Biochemist: The target is peptidyl-prolyl cis-trans isomerase NIMA-interacting 1: MIRNFLNFLWNNTSLRFLIINTIIFAMDKVRCAHLLLKHTGSRNPVNRNTGMAVTRTKEEAVSEMKGYLEMLRKSDNLDQEFRRLATAKSECSSARKGGDLGFFDRNTMQKPFTEASFKLEVNEISDLVETDSGVHLIYRIA

The starting minibinder is: DLDLASMSPEQRLTYYAILLLFGIRVALFFYERRRRGEDDDDEMVADFMTQAYKIFREQVRAAL

Predicted structure:
């Protein structure tokens, strides 16, 4: 009986789940801002700041974001210009905070977003990142 | 989508433990952000819930 219970404990997913949750809570975090352009294929194709339906295609969103990326790469103050552009153009509710998402770990965002975010150095901007939300630019604050 | 009636008592206990840890993970996510005074970004919340649920599902599948 006790041997079978110990075998159950060693194979018990609760221990594995506890270990994974402990590792998740101890994981490094990054602080990023993002600029999001939605399109008709987005998970929720509504501009959260205007309440209006988004009608642009994915190709149009990519084209527009490439323009913003080029502008930001030429900027003298990337932090200030990214936050200004995110405030003006981002279609997530974080736009009112310059796109600032605060700190998040590797198990918060979708995989493409997470991978791009965690490979950035502080004060670095990503290339275009596509997720179910739409098309992003990501800027690492911390 | 799980049949609790077909589980052994040990399997049900394991399932409920995983469910509790999932609930704690979700509660801590919102608590920490509220404590910092950070408004929740709707796309971030949607992503978090999707990822947390995926981890929950994978843990249950591995256990049972």

Structural biologist: All structures and binding effects here are computed estimates that only experiments could confirm.

Biochemist: Binder Arg33 hydrogen-bonds to target Leu101's backbone, while binder Asp42 engages target Arg48 and Ser93. Does R33M/D42S help or hurt?

Structural biologist: It hurts predicted binding badly, leaving no reliable pose. Losing Asp42's salt bridge to Arg48 may contribute, but the changes cannot be separated.

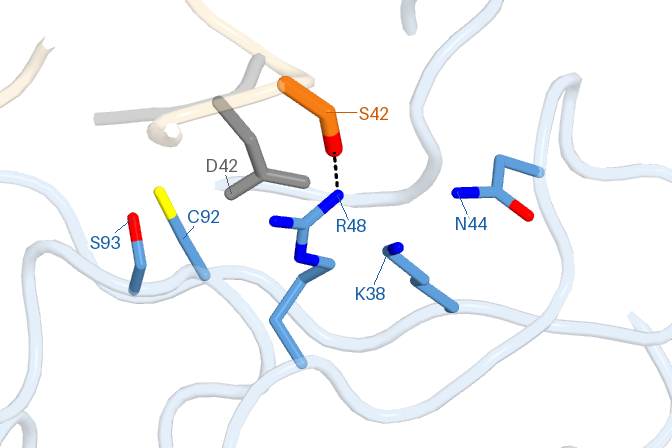
D42S near target Arg48 and Ser93, with the old side chain gray, the new orange and target residues blue. Each close-up shows one of several predicted models, with close polar atoms joined by dashes; only those that persist from model to model count as bonds in the text.

Biochemist: Binder Ala17 and Ile18 lack steady target contacts. True or false: A17L/I18R strengthens binding.

Structural biologist: False; predicted binding weakens. The placement becomes uncertain, and the old contacts don't explain why.

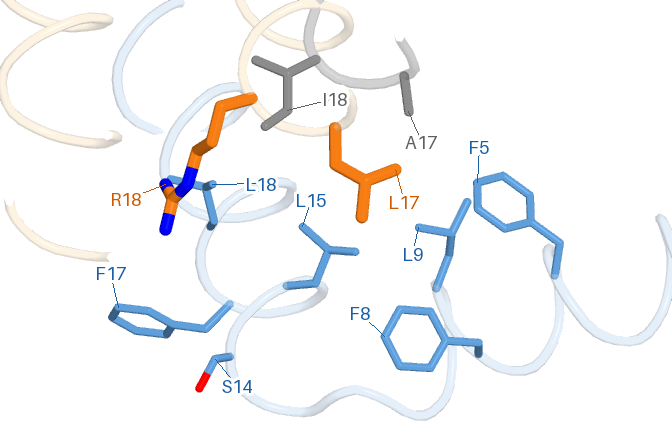
A17L/I18R near target Phe8, Leu9 and Leu18.

Biochemist: Binder Gln51 grazes target Asn107 through Gln110, and binder Ala52 has no steady partner. Would Q51M/A52N outperform the starting design?

Structural biologist: Yes, it is predicted to, and becomes the template for further changes. Binder Asn52 and Arg25 both gain hydrogen bonds to target Asn107's backbone, while Met51 stays peripheral. The new amide plausibly helps secure this target loop.

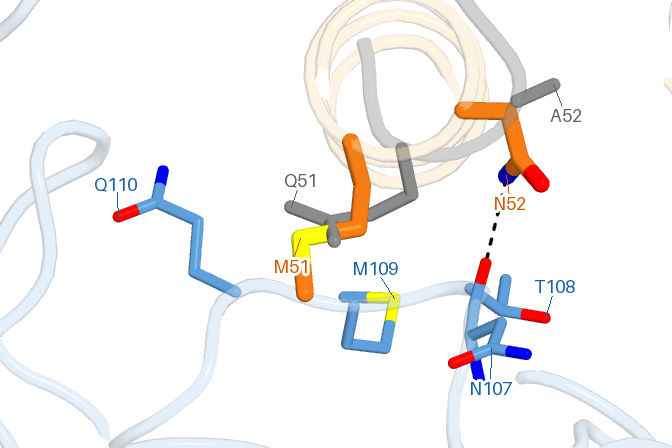
Q51M/A52N beside target Asn107, Thr108 and Met109.

Biochemist: Binder Arg25 engages target Asp105 and Asn107; binder Asp47 engages target Arg43, Met109 and Gln110. I need something at least as good as the template. Does R25H/D47N clear that bar?

Structural biologist: No, the prediction falls far short, with no dependable pose. Both changes remove a charge from a salt bridge, a likely cost.

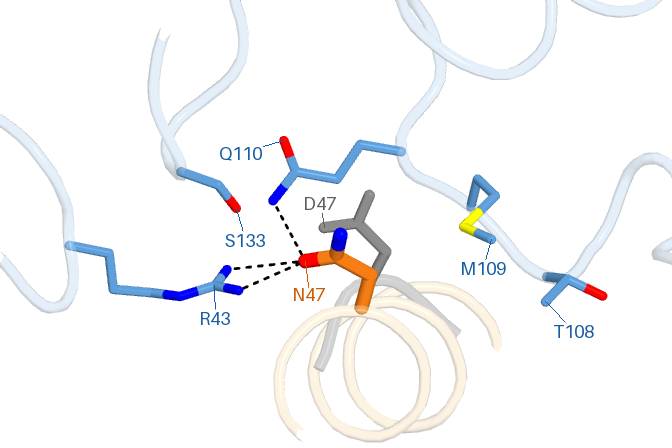
D47N near target Arg43, Met109 and Gln110.

Biochemist: Binder Ala17 now touches target Leu9, and binder Phe48 rests against target Thr108, their backbones hydrogen-bonded. Is A17W/F48H worth synthesizing for tighter binding?

Structural biologist: No, it is expected to bind far worse. No clear complex emerges; tryptophan might crowd the contact, or polar histidine might pack poorly.

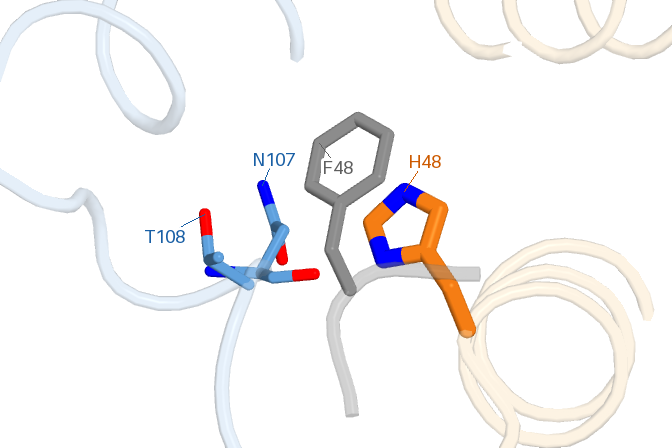
F48H beside target Asn107 and Thr108.

Biochemist: Binder Asp41 touches target Cys92, Ser94 and Leu101, while binder Phe48 and Ile55 meet target Thr108 and Asn107. Does D41E/F48Y/I55V lose or gain affinity?

Structural biologist: It loses much of its predicted affinity and cannot be placed reliably. Each change is conservative, so exact shape may matter at one or more of these sites.

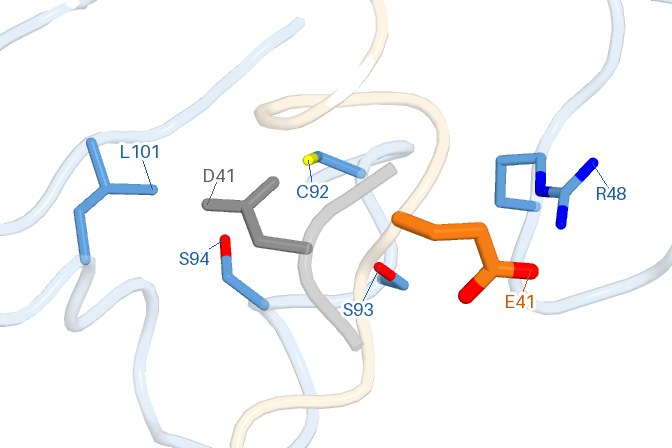
D41E laid onto the template's pose, near target Cys92, Ser94 and Leu101.

Biochemist: Binder Leu13 contacts target Phe5 and Phe8, binder Asp47 pairs with target Arg43, and binder Met51 skims the target's Thr108 loop. Does L13V/D47A/M51L help or hurt?

Structural biologist: It hurts greatly in the prediction, and the pose is unresolved. I suspect the loss of Asp47's salt bridge, though that isn't isolated.

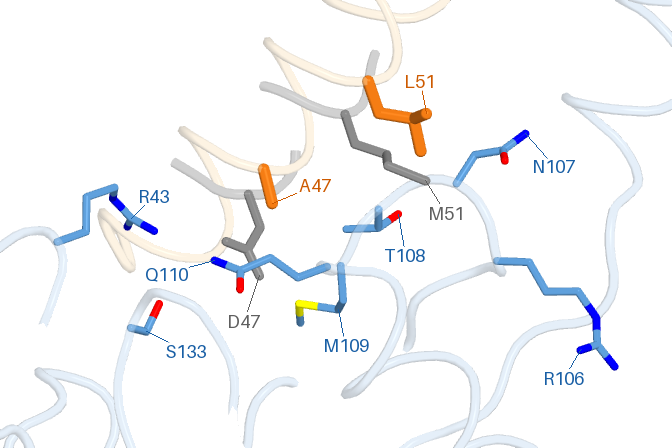
D47A/M51L near target Arg43, Thr108 and Gln110.

Biochemist: Binder Phe48 meets target Thr108; binder Gln59 touches target Leu18 and hydrogen-bonds to Thr22. True or false: F48L/Q59N strengthens binding.

Structural biologist: False; computed binding is far weaker, without a trustworthy structure. Leucine may not replace the ring's packing, and asparagine may lack glutamine's reach.

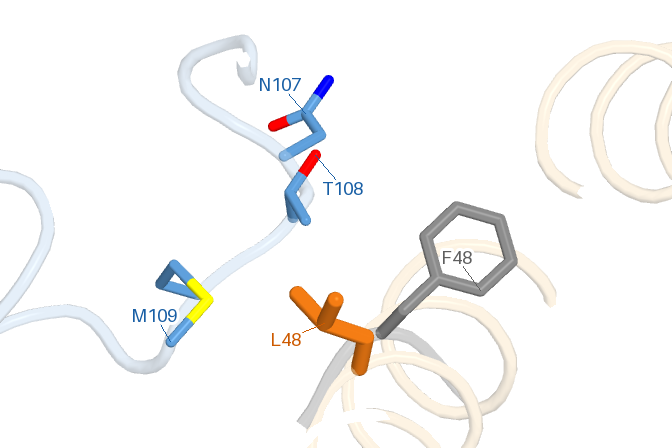
F48L laid onto the template's pose, beside target Asn107, Thr108 and Met109.

Biochemist: Binder Glu10 contacts target Phe8, binder Arg36 grazes target Phe103, and binder Gln59 meets target Leu18 and Thr22. Would E10N/R36M/Q59E outperform the template?

Structural biologist: No, it is predicted to underperform. Asn10 loses Phe8, Met36 still grazes Phe103, and Glu59 touches target Ser14 and Leu18 without the Thr22 hydrogen bond. Either lost contact could matter.

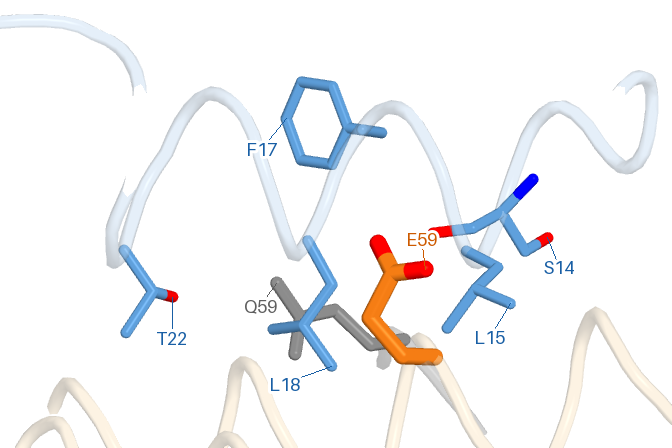
Q59E near target Ser14, Leu18 and Thr22.

Biochemist: Binder Leu13 lies against target Phe5 and Phe8, and binder Ala46 just reaches target Arg43. Does L13Q/A46D at least match the template?

Structural biologist: Yes, it surpasses it in the prediction and becomes the template. Asp46 forms a salt bridge with target Arg48, while Gln13 has no steady contact. Binder Glu43 gains packing against target Leu36 and Arg48, and binder Arg36 a backbone hydrogen bond to target Lys97. Binder Arg33 releases target Leu101 and Phe103, and binder Asp41 also leaves Leu101. Another acid near this basic loop may outweigh those losses.

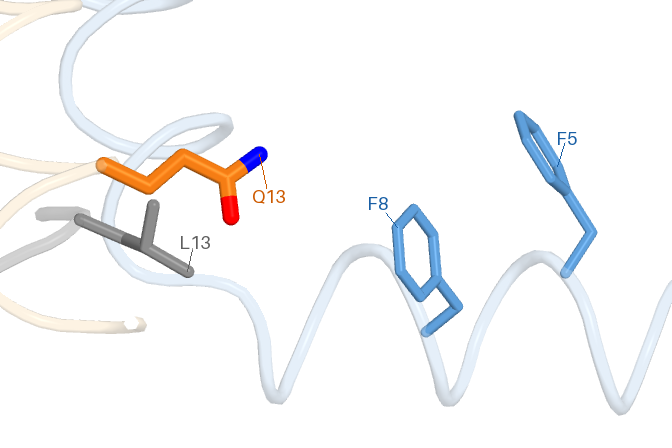
L13Q beside target Phe5 and Phe8.

Biochemist: Binder Phe48 sits against target Thr108, and binder Met51 brushes the same loop. Is F48L/M51I worth making for tighter binding?

Structural biologist: No, modelled binding is far worse, with no settled pose. Removing the ring is again a suspect, though beta-branched isoleucine might also strain the helix.

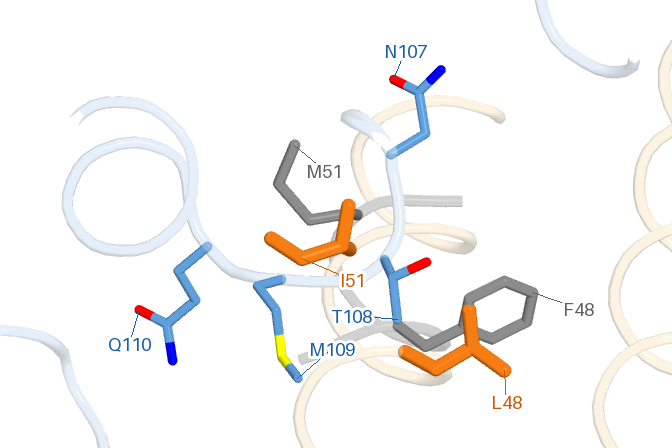
F48L/M51I near target Asn107, Thr108 and Met109.

Biochemist: Binder Asp42 hydrogen-bonds to target Ser93, and binder Met44 nestles among target Leu101, Phe104, Thr108 and Met109. Does D42W/M44L lose or gain affinity?

Structural biologist: Predicted affinity drops sharply, and the placement is unclear. Branched leucine may fit that hydrophobic pocket less well than flexible methionine, while tryptophan adds bulk at a polar contact.

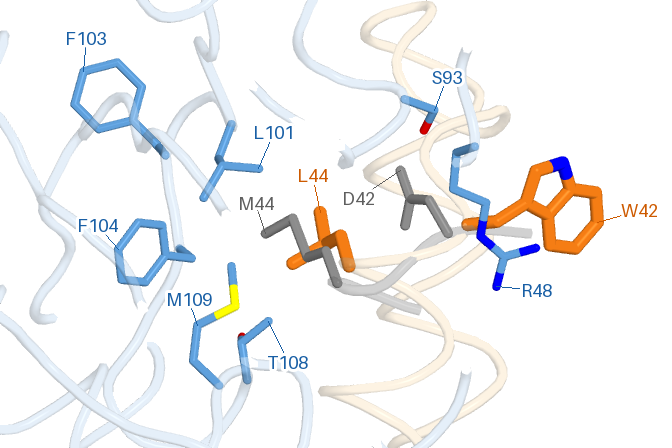
D42W/M44L near target Ser93, Leu101, Phe104 and Met109.

Biochemist: Binder Glu10 and Leu28 currently have no steady partners. Does E10K/L28M help or hurt?

Structural biologist: Neither, by prediction, so the template stays. Lys10 only brushes target Phe8 and Asn12, and Met28 stays unengaged, which probably explains the tolerance.

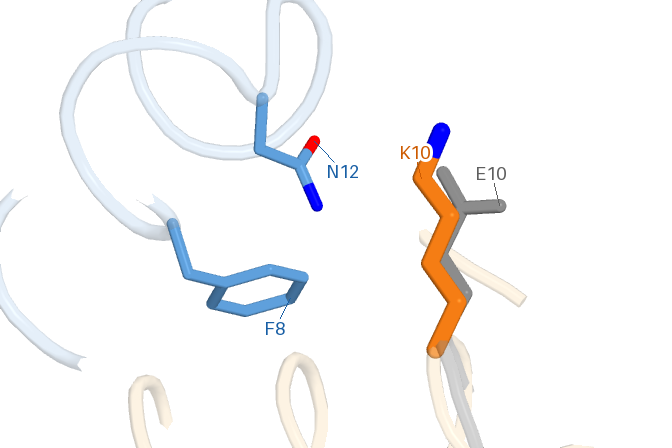
E10K near target Phe8 and Asn12, with the old binder laid onto the new pose.

Biochemist: Binder Arg25 pairs with target Asp105, binder Glu43 with target Lys38 and Arg48, and binder Phe48 touches target Thr108. True or false: R25Y/E43Y/F48Y strengthens binding.

Structural biologist: False; predicted binding is much weaker, with no credible complex. Neutral tyrosines cannot replace those salt bridges, which likely contributes.

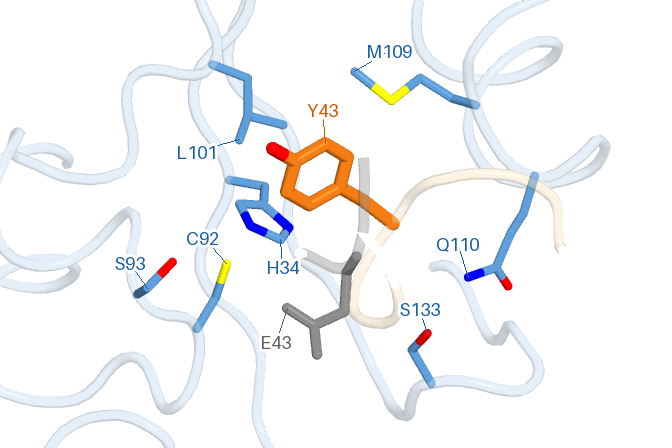
E43Y near target His34, Cys92 and Ser133.

Biochemist: Binder Tyr15, Thr50 and Tyr53 make no steady target contact. Would Y15F/T50E/Y53F outperform the template?

Structural biologist: Yes, it is computed to, and becomes the template. Glu50 forms a salt bridge with target Arg43 and a hydrogen bond with Gln110, while binder Asp47 loses one to Gln110. Neither phenylalanine engages the target, so Glu50 is the likeliest contributor, though untested alone and close to the like-charged target Asp132.

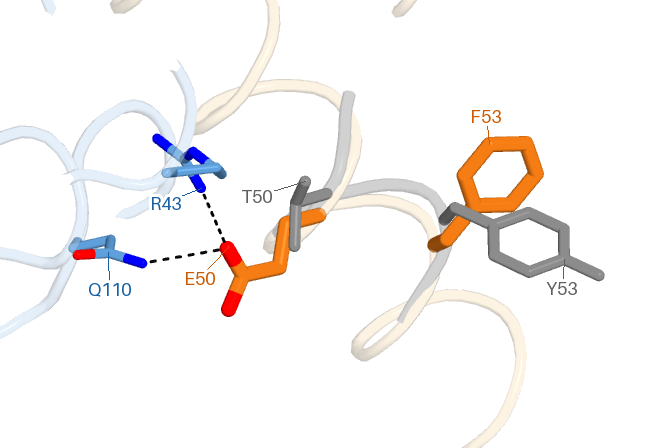
T50E/Y53F with target Arg43 and Gln110.

Biochemist: Binder Tyr16, Glu32 and Glu58 lack steady partners. Is Y16F/E32D/E58K at least as good as the template?

Structural biologist: Yes, it roughly matches it in the prediction, but isn't carried forward. Only Lys58 grazes the target, at Leu18, so these changes seem peripheral.

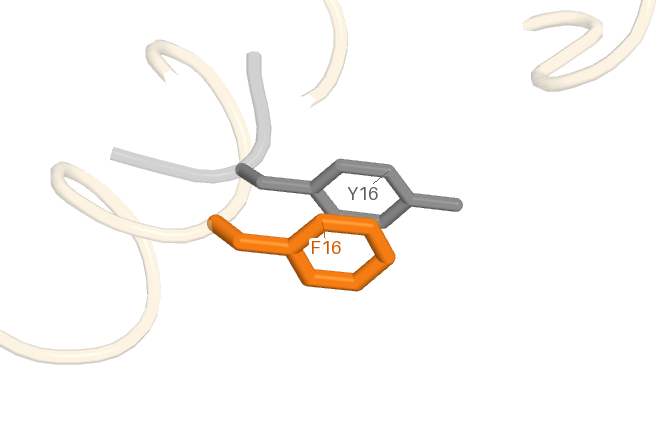
Y16F, with no target residue close enough to draw.

Biochemist: Binder Leu28, Glu32 and Glu58 are unengaged in the template. Is L28S/E32D/E58K worth synthesizing for tighter binding?

Structural biologist: Probably not; predicted binding looks unchanged, and the template stays. Lys58 again skims target Leu18. Binder Ile18 and Gln59 gain contact with target Leu15, and binder Ala62 a backbone hydrogen bond to target Asn12, without evident benefit.

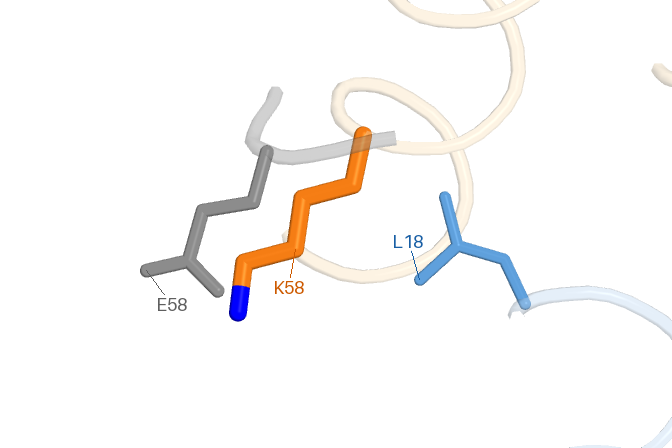
E58K beside target Leu18.

Biochemist: Binder Gly37 brushes target Lys97, binder Asp41 now pairs with target Arg48, and binder Glu50 engages target Arg43 and Gln110. Does G37E/D41L/E50Y lose or gain affinity?

Structural biologist: It is predicted to lose a great deal, leaving no convincing pose. Removing acids from the target's arginines probably hurts, and replacing glycine may distort the binder's loop.

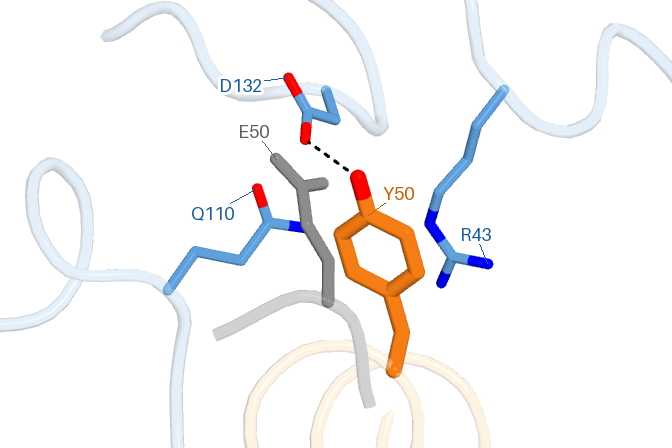
E50Y near target Arg43, Gln110 and Asp132.

Biochemist: Which design is best overall?

Structural biologist: The one carrying L13Q/Y15F/A46D/T50E/Q51M/A52N/Y53F, predicted to bind far better than the start, with a confidently modelled interface: DLDLASMSPEQRQTFYAILLLFGIRVALFFYERRRRGEDDDDEMVDDFMEMNFKIFREQVRAAL

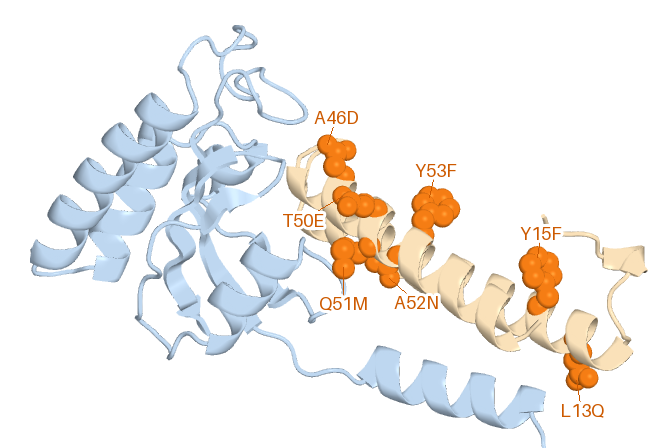
The final complex, target pale blue and binder pale orange, with side chains that differ from the start as orange spheres.

Biochemist: What does this target want from a binder?

Structural biologist: The predictions favor acids facing its basic residues: binder Asp39 at target Arg96, Asp41 at Arg48, Glu43 at Lys38 and Arg48, and Asp47 and Glu50 at Arg43. Binder Asp46 arrives with an improvement, although its salt bridge isn't among the final contacts.

They also favor flexible, hydrophobic binder Met44 in the target's Phe104 pocket, aromatic Phe48 against target Thr108, and aliphatic Ile55 against target Asn107. Around these, binder Arg25 pairs with target Asp105 and joins binder Asn52 in hydrogen-bonding to Asn107's backbone, while binder Asp42 holds target Ser93.

They disfavor stripping those charges or replacing binder Phe48, even with tyrosine, although every such variant carries other changes that may share the blame.